The target is a bacterial protein containing the N-terminal domain of the RsbT co-antagonist RsbRD. Its binding site is mostly helical, with nonpolar side chains set among charged and polar ones. The binder is an 81-residue minibinder with three helices. All structures and outcomes here come from computation, and none has been measured in an experiment.

Target sequence: MRLNSLLADKKASILGKWFDIIIESYPPDTSNFLKNQGSRFANPIGSTISQGIEDIFDELLRGPNPLQAEGKTSQFLDNIVRIRAVQDFTPSQALSFIFPLKRIIREELTVEIAGSRFSDEILAFESAIDNLALSAFDIYIKCREQIYEIKANESKSMTFRLLQMANLINDNNGHGPDSKENNNLKIKRGEVKK

Starting binder: SKLAAFLALYAQAMRIAEAADDDDGDEAEEKLEKIEKEFDEAAEEYEKEIEEDGDEDEEIAAKMAEQALLLAKLQLKEKRQ

Structure prediction before any mutation:
């Protein structure tokens, strides 16, 4: 009997416990909202988290080797991490959902791993989970940098709109931002849209 | 009710975020701009409402919609990279 077969047999229990821990990281009323397993229309974020942890677990079961763990699991991990990045979490809170998986697995396999059975396989699987956490940190930082850029560009766009409104109100000559300098500014506007 | 408006905006923004890799970026961006305007209007009306006691369900739905809008922007930005 291989470790991955044991884990596959316990998949539903493991994922149920893992989902509950992730949801418990939210305030109680938000947790209740996210637990709503109705239509995907009603709770897309909860559905995305539920599907994402299933996809990650399935990829880990295919083999905790570096190539597979870094490939598809990085993509599925990205889907969850970017949701957490747009929410009100500290970096450690946003990424802490990964580590409980190690504890859940050891709890589910308490009998099967007694007497050091599967010791090397469990350590390898836990190392793959640690690599997920390192990948999640890289993804989180990239997401936060992009969110900062989005917010900075929105601030620039709002400032530009306010200047246009002021020119329309205060100067209404039709040549405010459309003067010769605006031709040069048009070149720069391609940069502002980002 | 504002609850229904925020829940609809949440779902619409999430659909844009989920479809970002498959859709034309210009069409998705136009849809997102429309949804953001609707959210700003609903949020402004909600702020007038919370000068009394606000509804926790409406506040949660508004936060979820706002986060989904930011997520959609993040997905569209990555697609254009």
């Amino acid at each position: 009997m291989r470790l991955n077969s044991l884990l596959a047999d316990k998949k539903a229990s493991i994922l149920g416990k893992w989902f509950d821990i992730i949801i418990e990281s939210y305030p109680p009323d938000t947790s209740n909202f996210l637990k709503n397993q109705g239509s995907r229309f009603a709770n897309p974020i909860g559905s995305t988290i539920s599907q994402g942890i299933e996809d990650i677990f399935d990829e880990l079961l295919r083999g905790p080797n570096p190539l597979q763990a870094e490939g598809k699991t990085s993509q599925f991990l990205d889907n969850i991490v970017r949701i957490r990045a747009v929410q009100d979490f500290t970096p450690s809170q946003a990424l802490s959902f990964i580590f409980p998986l190690k504890r859940i697995i050891r709890e589910e396999l308490t009998v099967e791993i007694a007497g050091s059975r599967f010791s090397d396989e469990i350590l390898a699987f836990e190392s793959a989970i640690d690599n997920l956490a390192l990948s999640a940190f890289d993804i989180y930082i990239k997401c936060r940098e992009q969110i900062y850029e989005i917010k900075a560009n929105e601030s620039k766009s709002m400032t530009f709109r306010l200047l246009q409104m002021a020119n329309l109100i205060n100067d209404n000559n039709g040549h405010g931002p459309d003067s010769k300098e605006n031709n040069n500014l048009k070149i720069k506007r391609g940069e502002v849209k980002k | 009710s504002k609850l229904a408006a925020f829940l609809a905006l949440y779902a619409q923004a999430m659909r844009i975020a989920e479809a970002a890799d498959d859709d034309d970026g210009d069409e998705a961006e136009e849809k997102l701009e429309k949804i953001e305007k609707e959210f700003d209007e609903a949020a402004e009306e909600y702020e007038k409402e919370i000068e009394e006691d606000g509804d926790e369900d409406e506040e949660i739905a508004a936060k979820m919609a706002e986060q989904a809008l930011l997520l959609a922007k993040l997905q569209l930005k990555e697609k254009r990279q």

At the start, the binder's first helix lies against the target's Phe33, Asn43, Pro44 and Ile45. Its third helix runs from the target's Asp29, past the stretch from Arg82 to Gln87, to the one from Cys143 to Glu154. This design is the first running best.

Round 1 makes E56M and L71A, and the variant is predicted to bind less strongly. Met56 rests against the target's Asp29, removing a pairing of negative charges. Leu71, however, nestled among the target's Arg82, Ile83 and Val86, and alanine only grazes Arg82 and Val86. The lost nonpolar bulk may outweigh any electrostatic relief. Neither edit is kept.

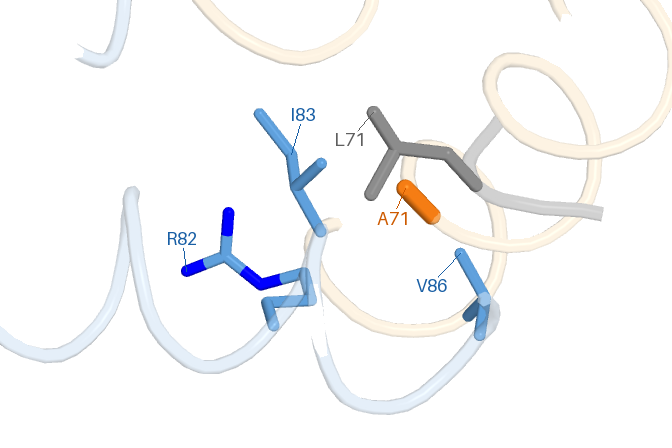
L71A beside the target's Arg82, Ile83 and Val86, with the old side chain in gray, the new one in orange and target residues in blue. Each close-up shows one of several predicted models, with close polar atoms joined by dashes; the discussion ignores those that don't recur across predictions.

Round 2 makes L70W and K73H, which the modelling suggests greatly loosen binding relative to the running best. Leu70 sat against the target's Val86 and Ile147, while Lys73 lay along Ile150 and formed a salt bridge with Glu154. The variant cannot be placed reliably, so its contacts are unknown. Tryptophan may be too large here, and a mostly neutral histidine is a poor substitute for lysine's charge. Both edits are dropped.

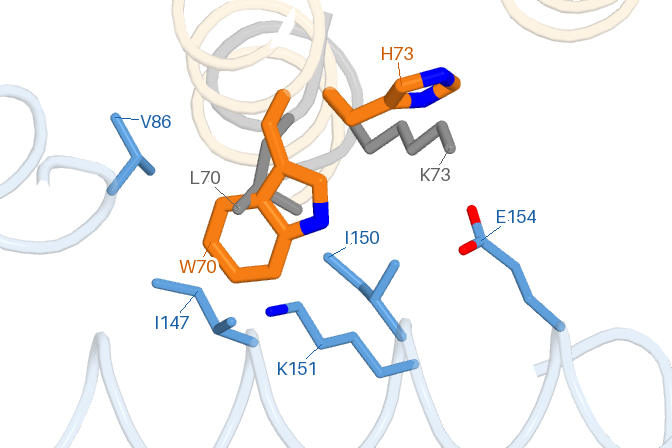
L70W and K73H laid onto the earlier pose, with the target's Val86, Ile147, Ile150 and Glu154.

Round 3 makes E29S and I60D, and predicted binding goes down. The binder's position 29 has no lasting hold on the target either way. Ile60 covered the target's Asp29 and Phe33, whereas Asp60 puts a negative charge beside Asp29, and the binder's Asp57 now comes close too. Trading nonpolar contact for repulsion is the likelier cause. The running best stands.

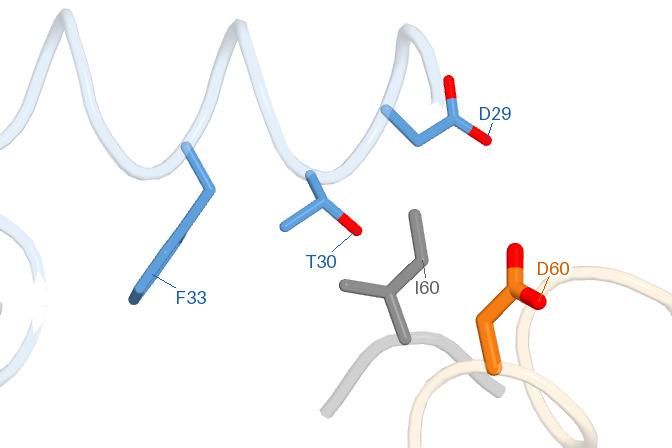
I60D with the target's Asp29, Thr30 and Phe33.

Round 4 makes A11M and L74S, and the modelled variant is seemingly a much weaker binder. Ala11 only brushed the target's Phe41 and Pro44, but Leu74 fitted against Cys143, Gln146 and Ile147. No dependable complex emerges. A small polar serine would plausibly leave that patch unfilled, although methionine's share cannot be separated. The pair is discarded.

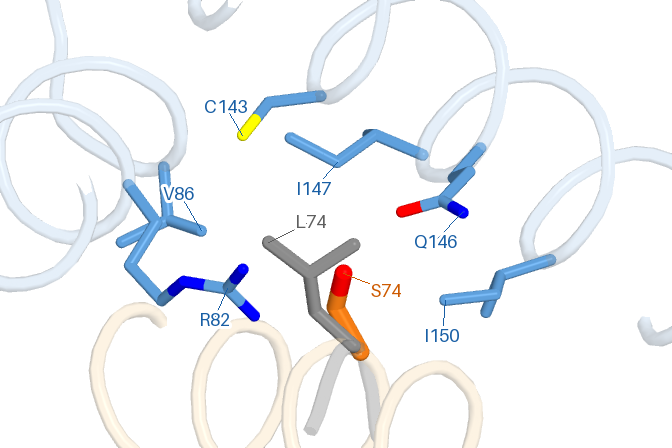
L74S laid onto the earlier pose, with the target's Cys143, Gln146, Ile147 and Ile150.

Round 5 makes E36K and E56N, after which the target is expected to be bound less well than by the running best. The edits remove acids from beside the target's Glu154 and Asp29, respectively, but Lys36 finds no regular partner and Asn56 hardly reaches Asp29. Elsewhere, the binder's Gln67 loses its hydrogen bond to the target's Gln87, and Tyr10 leaves the target's Phe33. These indirect losses may matter, since the local changes do not explain the decline. Neither edit stays.

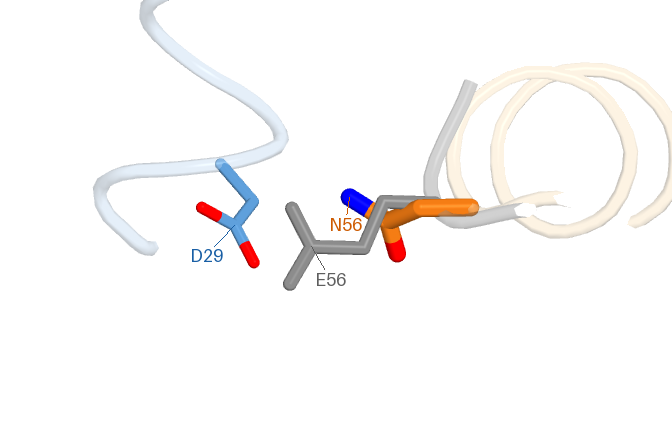
E56N beside the target's Asp29.

Round 6 makes E56Y and K73F, which appear in the model to impair binding severely. Tyr56 just skims the target's Asp29. Phe73 gives up both the contact with the target's Ile150 and the salt bridge to Glu154, and gains nothing. Lysine's flexible stem and charged tip seem to suit this spot in a way a ring does not. The running best is unchanged.

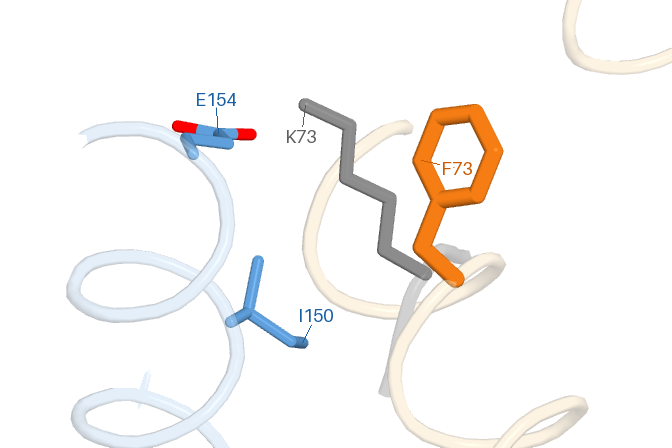
K73F with the target's Ile150 and Glu154.

Round 7 makes Y10L and L71K, and the variant is expected to bind far less strongly. Tyr10 touched the target's Phe33, Asn43, Pro44 and Ile45, with hydrogen bonds to Asn43 and the Ile45 backbone that a leucine side chain cannot make. Lys71 would bring a positive charge toward the target's Arg82 and the nonpolar Ile83 and Val86. The variant's placement is too uncertain to show which change matters more. Both are set aside.

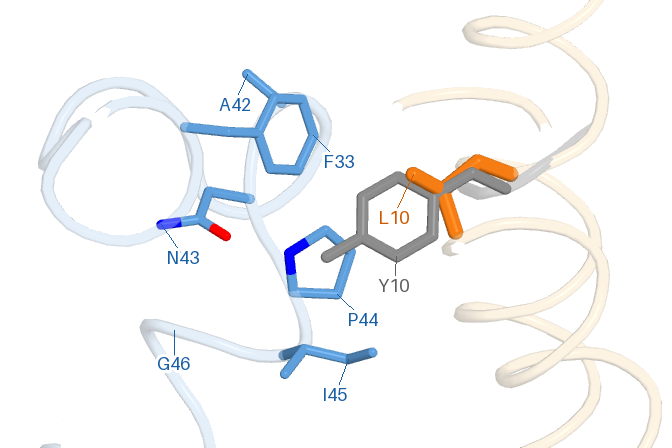
Y10L laid onto the earlier pose, with the target's Phe33, Asn43, Pro44 and Ile45.

Round 8 makes A11Y and K63H, and the modelled complex suggests tighter binding than the running best. Tyr11 lies against the target's Pro44, which alanine scarcely reached, and aromatic rings often sit well on proline. Lys63 had only a glancing contact with the target's Asp88, while His63 meets Lys194 and hydrogen-bonds to its backbone. Either new contact could supply the gain. Both edits enter the running best.

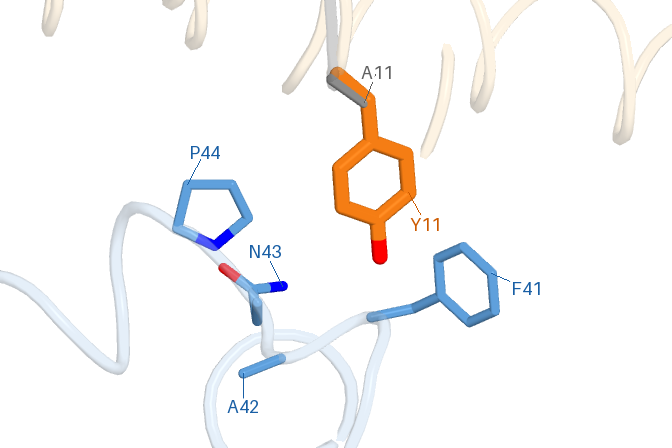
A11Y with the target's Phe41, Asn43 and Pro44.

Round 9 makes K73Y and L74I, and computed binding goes down sharply. Tyr73 loses the salt bridge to the target's Glu154 and nearly lets go of Ile150. Ile74, branched closer to the backbone than leucine, keeps the target's Gln146 and Ile147 but misses Cys143. The binder settles differently, and its Tyr10 loses the target's Phe33 and the hydrogen bond to Asn43. The result fits a need for lysine at 73, leucine at 74, or both. Neither edit is kept.

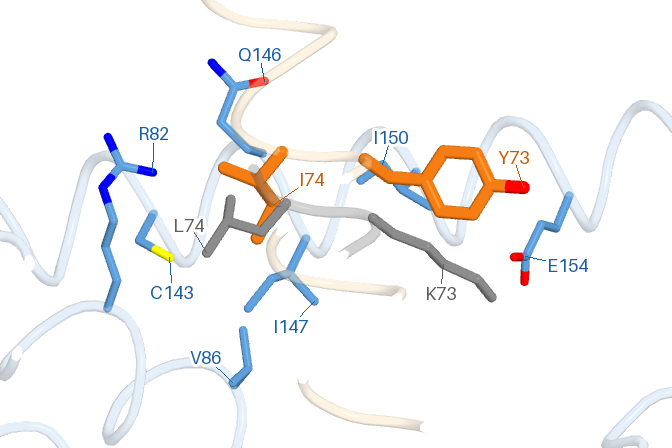
K73Y and L74I with the target's Cys143, Gln146, Ile147, Ile150 and Glu154.

Round 10 makes E56P and K77Y, and the variant, modelled with the target, is seemingly a stronger binder. Pro56 removes the negative charge near the target's Asp29 while making little contact. Tyr77 keeps lysine's contacts with the target's Gln146, Glu149 and Ile150, exchanging the salt bridge to Glu149 for a hydrogen bond. Its broad ring may cover this surface better. Earlier variants also neutralized position 56 without a net gain, but each had a second edit, so the credit remains undivided. Both edits are carried forward.

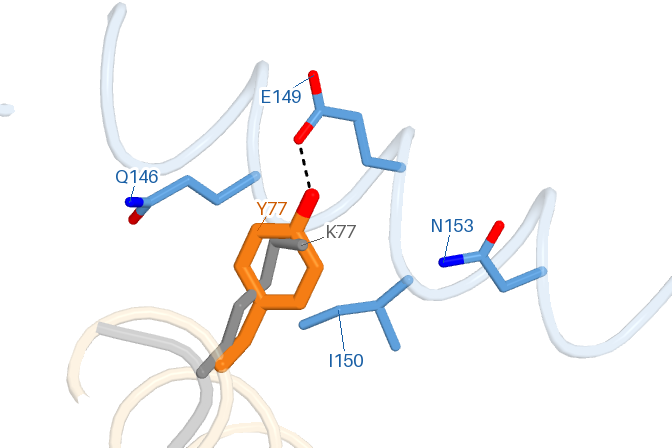
K77Y with the target's Gln146, Glu149 and Ile150.

Round 11 makes M14F and H63Q, after which the target should, by prediction, be bound about as well as by the running best. Phe14 takes over methionine's contacts with the target's Pro44 and Ile45. Gln63 loses touch with the target's Lys194, and the binder's Leu71 slips off Ile83. Either the Lys194 contact is worth little or phenylalanine compensates. The running best keeps Met14 and His63.

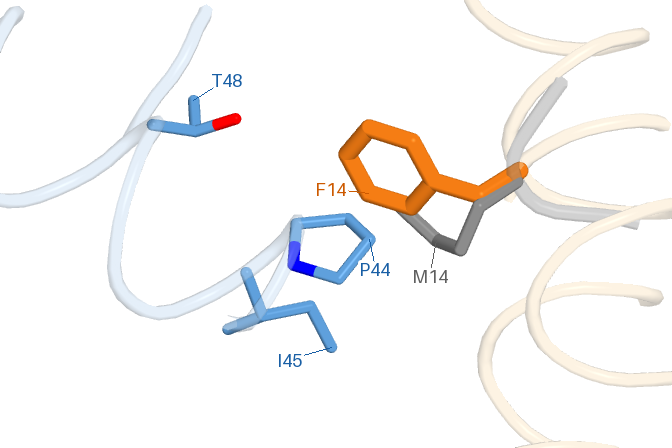
M14F with the target's Pro44, Ile45 and Thr48.

Round 12 makes H63F and Y77N, which appear to weaken predicted binding greatly. Phe63 moves from the target's Lys194 to Val192 and Lys193. The short Asn77 keeps only the target's Ile150, losing Gln146 and Glu149, and the binder's Glu78 loses a salt bridge to the target's Lys142. Since losing Lys194 was tolerated in the previous round, shortening position 77 is the stronger suspect. Both edits are dropped.

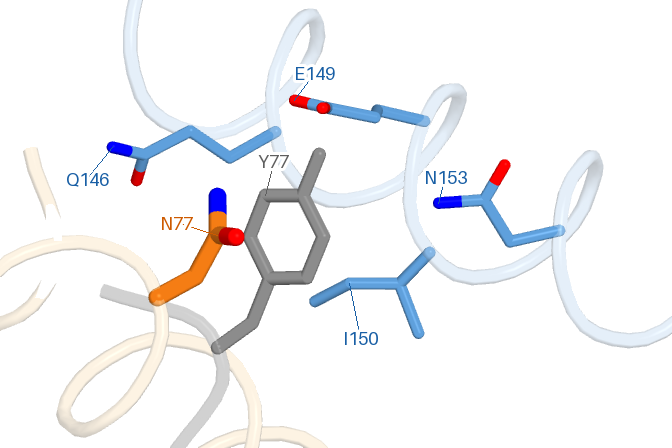
Y77N with the target's Gln146, Glu149 and Ile150.

Round 13 makes E47A and L71A, and the variant is predicted to bind much less strongly. In the running best, Glu47 on the second helix forms a salt bridge with the target's Arg189, which alanine cannot maintain. Ala71 retains the target's Arg82 but loses Ile83 and Val86. The binder repositions, and its Leu7 and Tyr10 part from the target's Phe33. As in round 1, a hollow at position 71 may be costly, here perhaps compounded by the missing salt bridge. The running best stands.

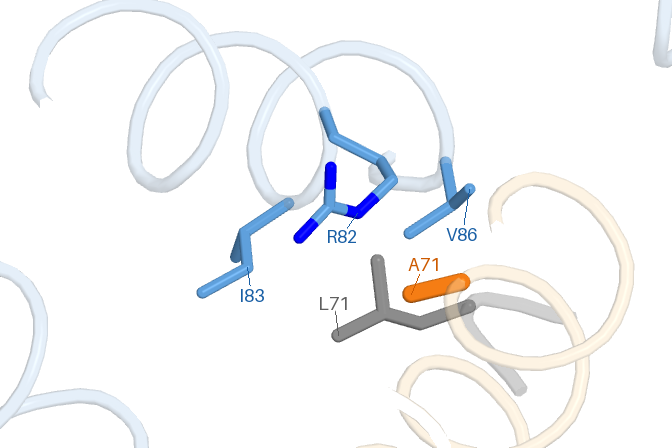
L71A with the target's Arg82, Ile83 and Val86.

Round 14 makes L7K and Q75N, and the modelled complex suggests little change in binding. Lys7 still leans on the target's Phe33, presumably through its hydrocarbon stem. Asn75 keeps the hydrogen bond to the target's Arg82, with less surface contact. The binder's His63 gains a hydrogen bond to the target's Asp88, while Gln67 loses its bond to Gln87. Preserving each edited position's main interaction may be enough. Neither edit is adopted.

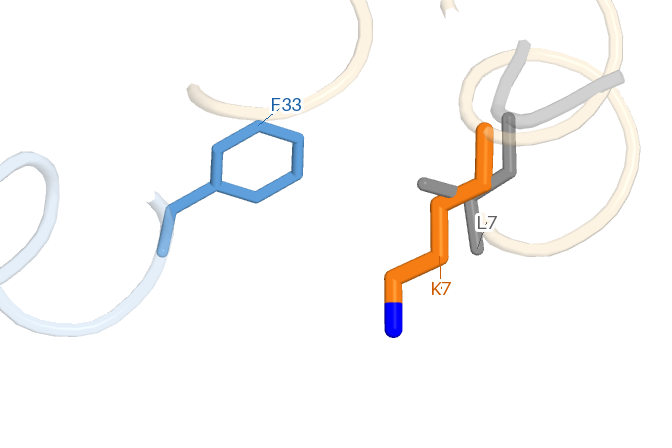
L7K beside the target's Phe33.

Round 15 makes M14K and A43E, and predicted binding falls steeply. Lys14 abandons the target's Pro44 and Ile45, a nonpolar surface ill suited to a charge. The binder's Ala43 sat against the target's Arg189, but Glu43 makes no lasting contact despite its complementary charge. The binder moves, again costing Tyr10 its hydrogen bond to the target's Asn43. Either edit could be responsible, and both are discarded.

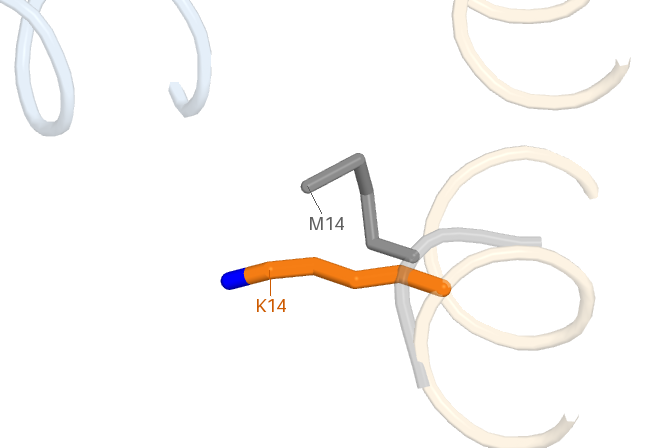
M14K, with the old binder laid onto the new pose and no target residue near enough to draw.

The overall best is the round 10 design, carrying A11Y, E56P, K63H and K77Y. It is predicted to bind better than the start, with a confidently modelled interface.

Final binder: SKLAAFLALYYQAMRIAEAADDDDGDEAEEKLEKIEKEFDEAAEEYEKEIEEDGDPDEEIAAHMAEQALLLAKLQLYEKRQ

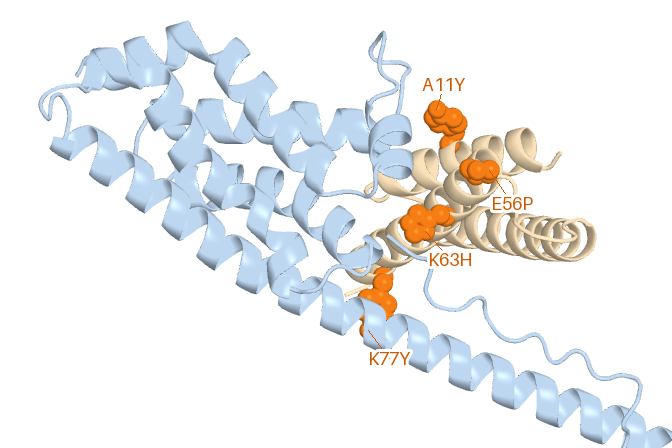
The whole final complex, with the target in pale blue, the binder in pale orange and the side chains that differ from the start as orange spheres.

Because every round pairs edits, the preferences at single positions are inferences. On the binder's first helix, the predictions favor Tyr10 for its ring and its hydrogen bonds to the target's Asn43 and Ile45, tyrosine at 11 against Pro44, and methionine or phenylalanine at 14. On the third helix, they favor Ile60 over the target's Phe33, and leucines at 70, 71 and 74 against the surface formed by Ile83, Val86, Cys143 and Ile147. Beside these, they favor Lys73 paired with the target's Glu154 and Tyr77 spanning Gln146, Glu149 and Ile150. On the second helix, Ala43 and Glu47 seem worth keeping next to the target's Arg189.

Binder positions 7, 63 and 75 look more forgiving, and removing the charge at 56 does not guarantee a gain. The predictions argue against shrinking or reshaping the third helix's leucines, putting a ring at 73, shortening 77, or placing a charge at 14, 60 or 71, where the target offers largely nonpolar surface.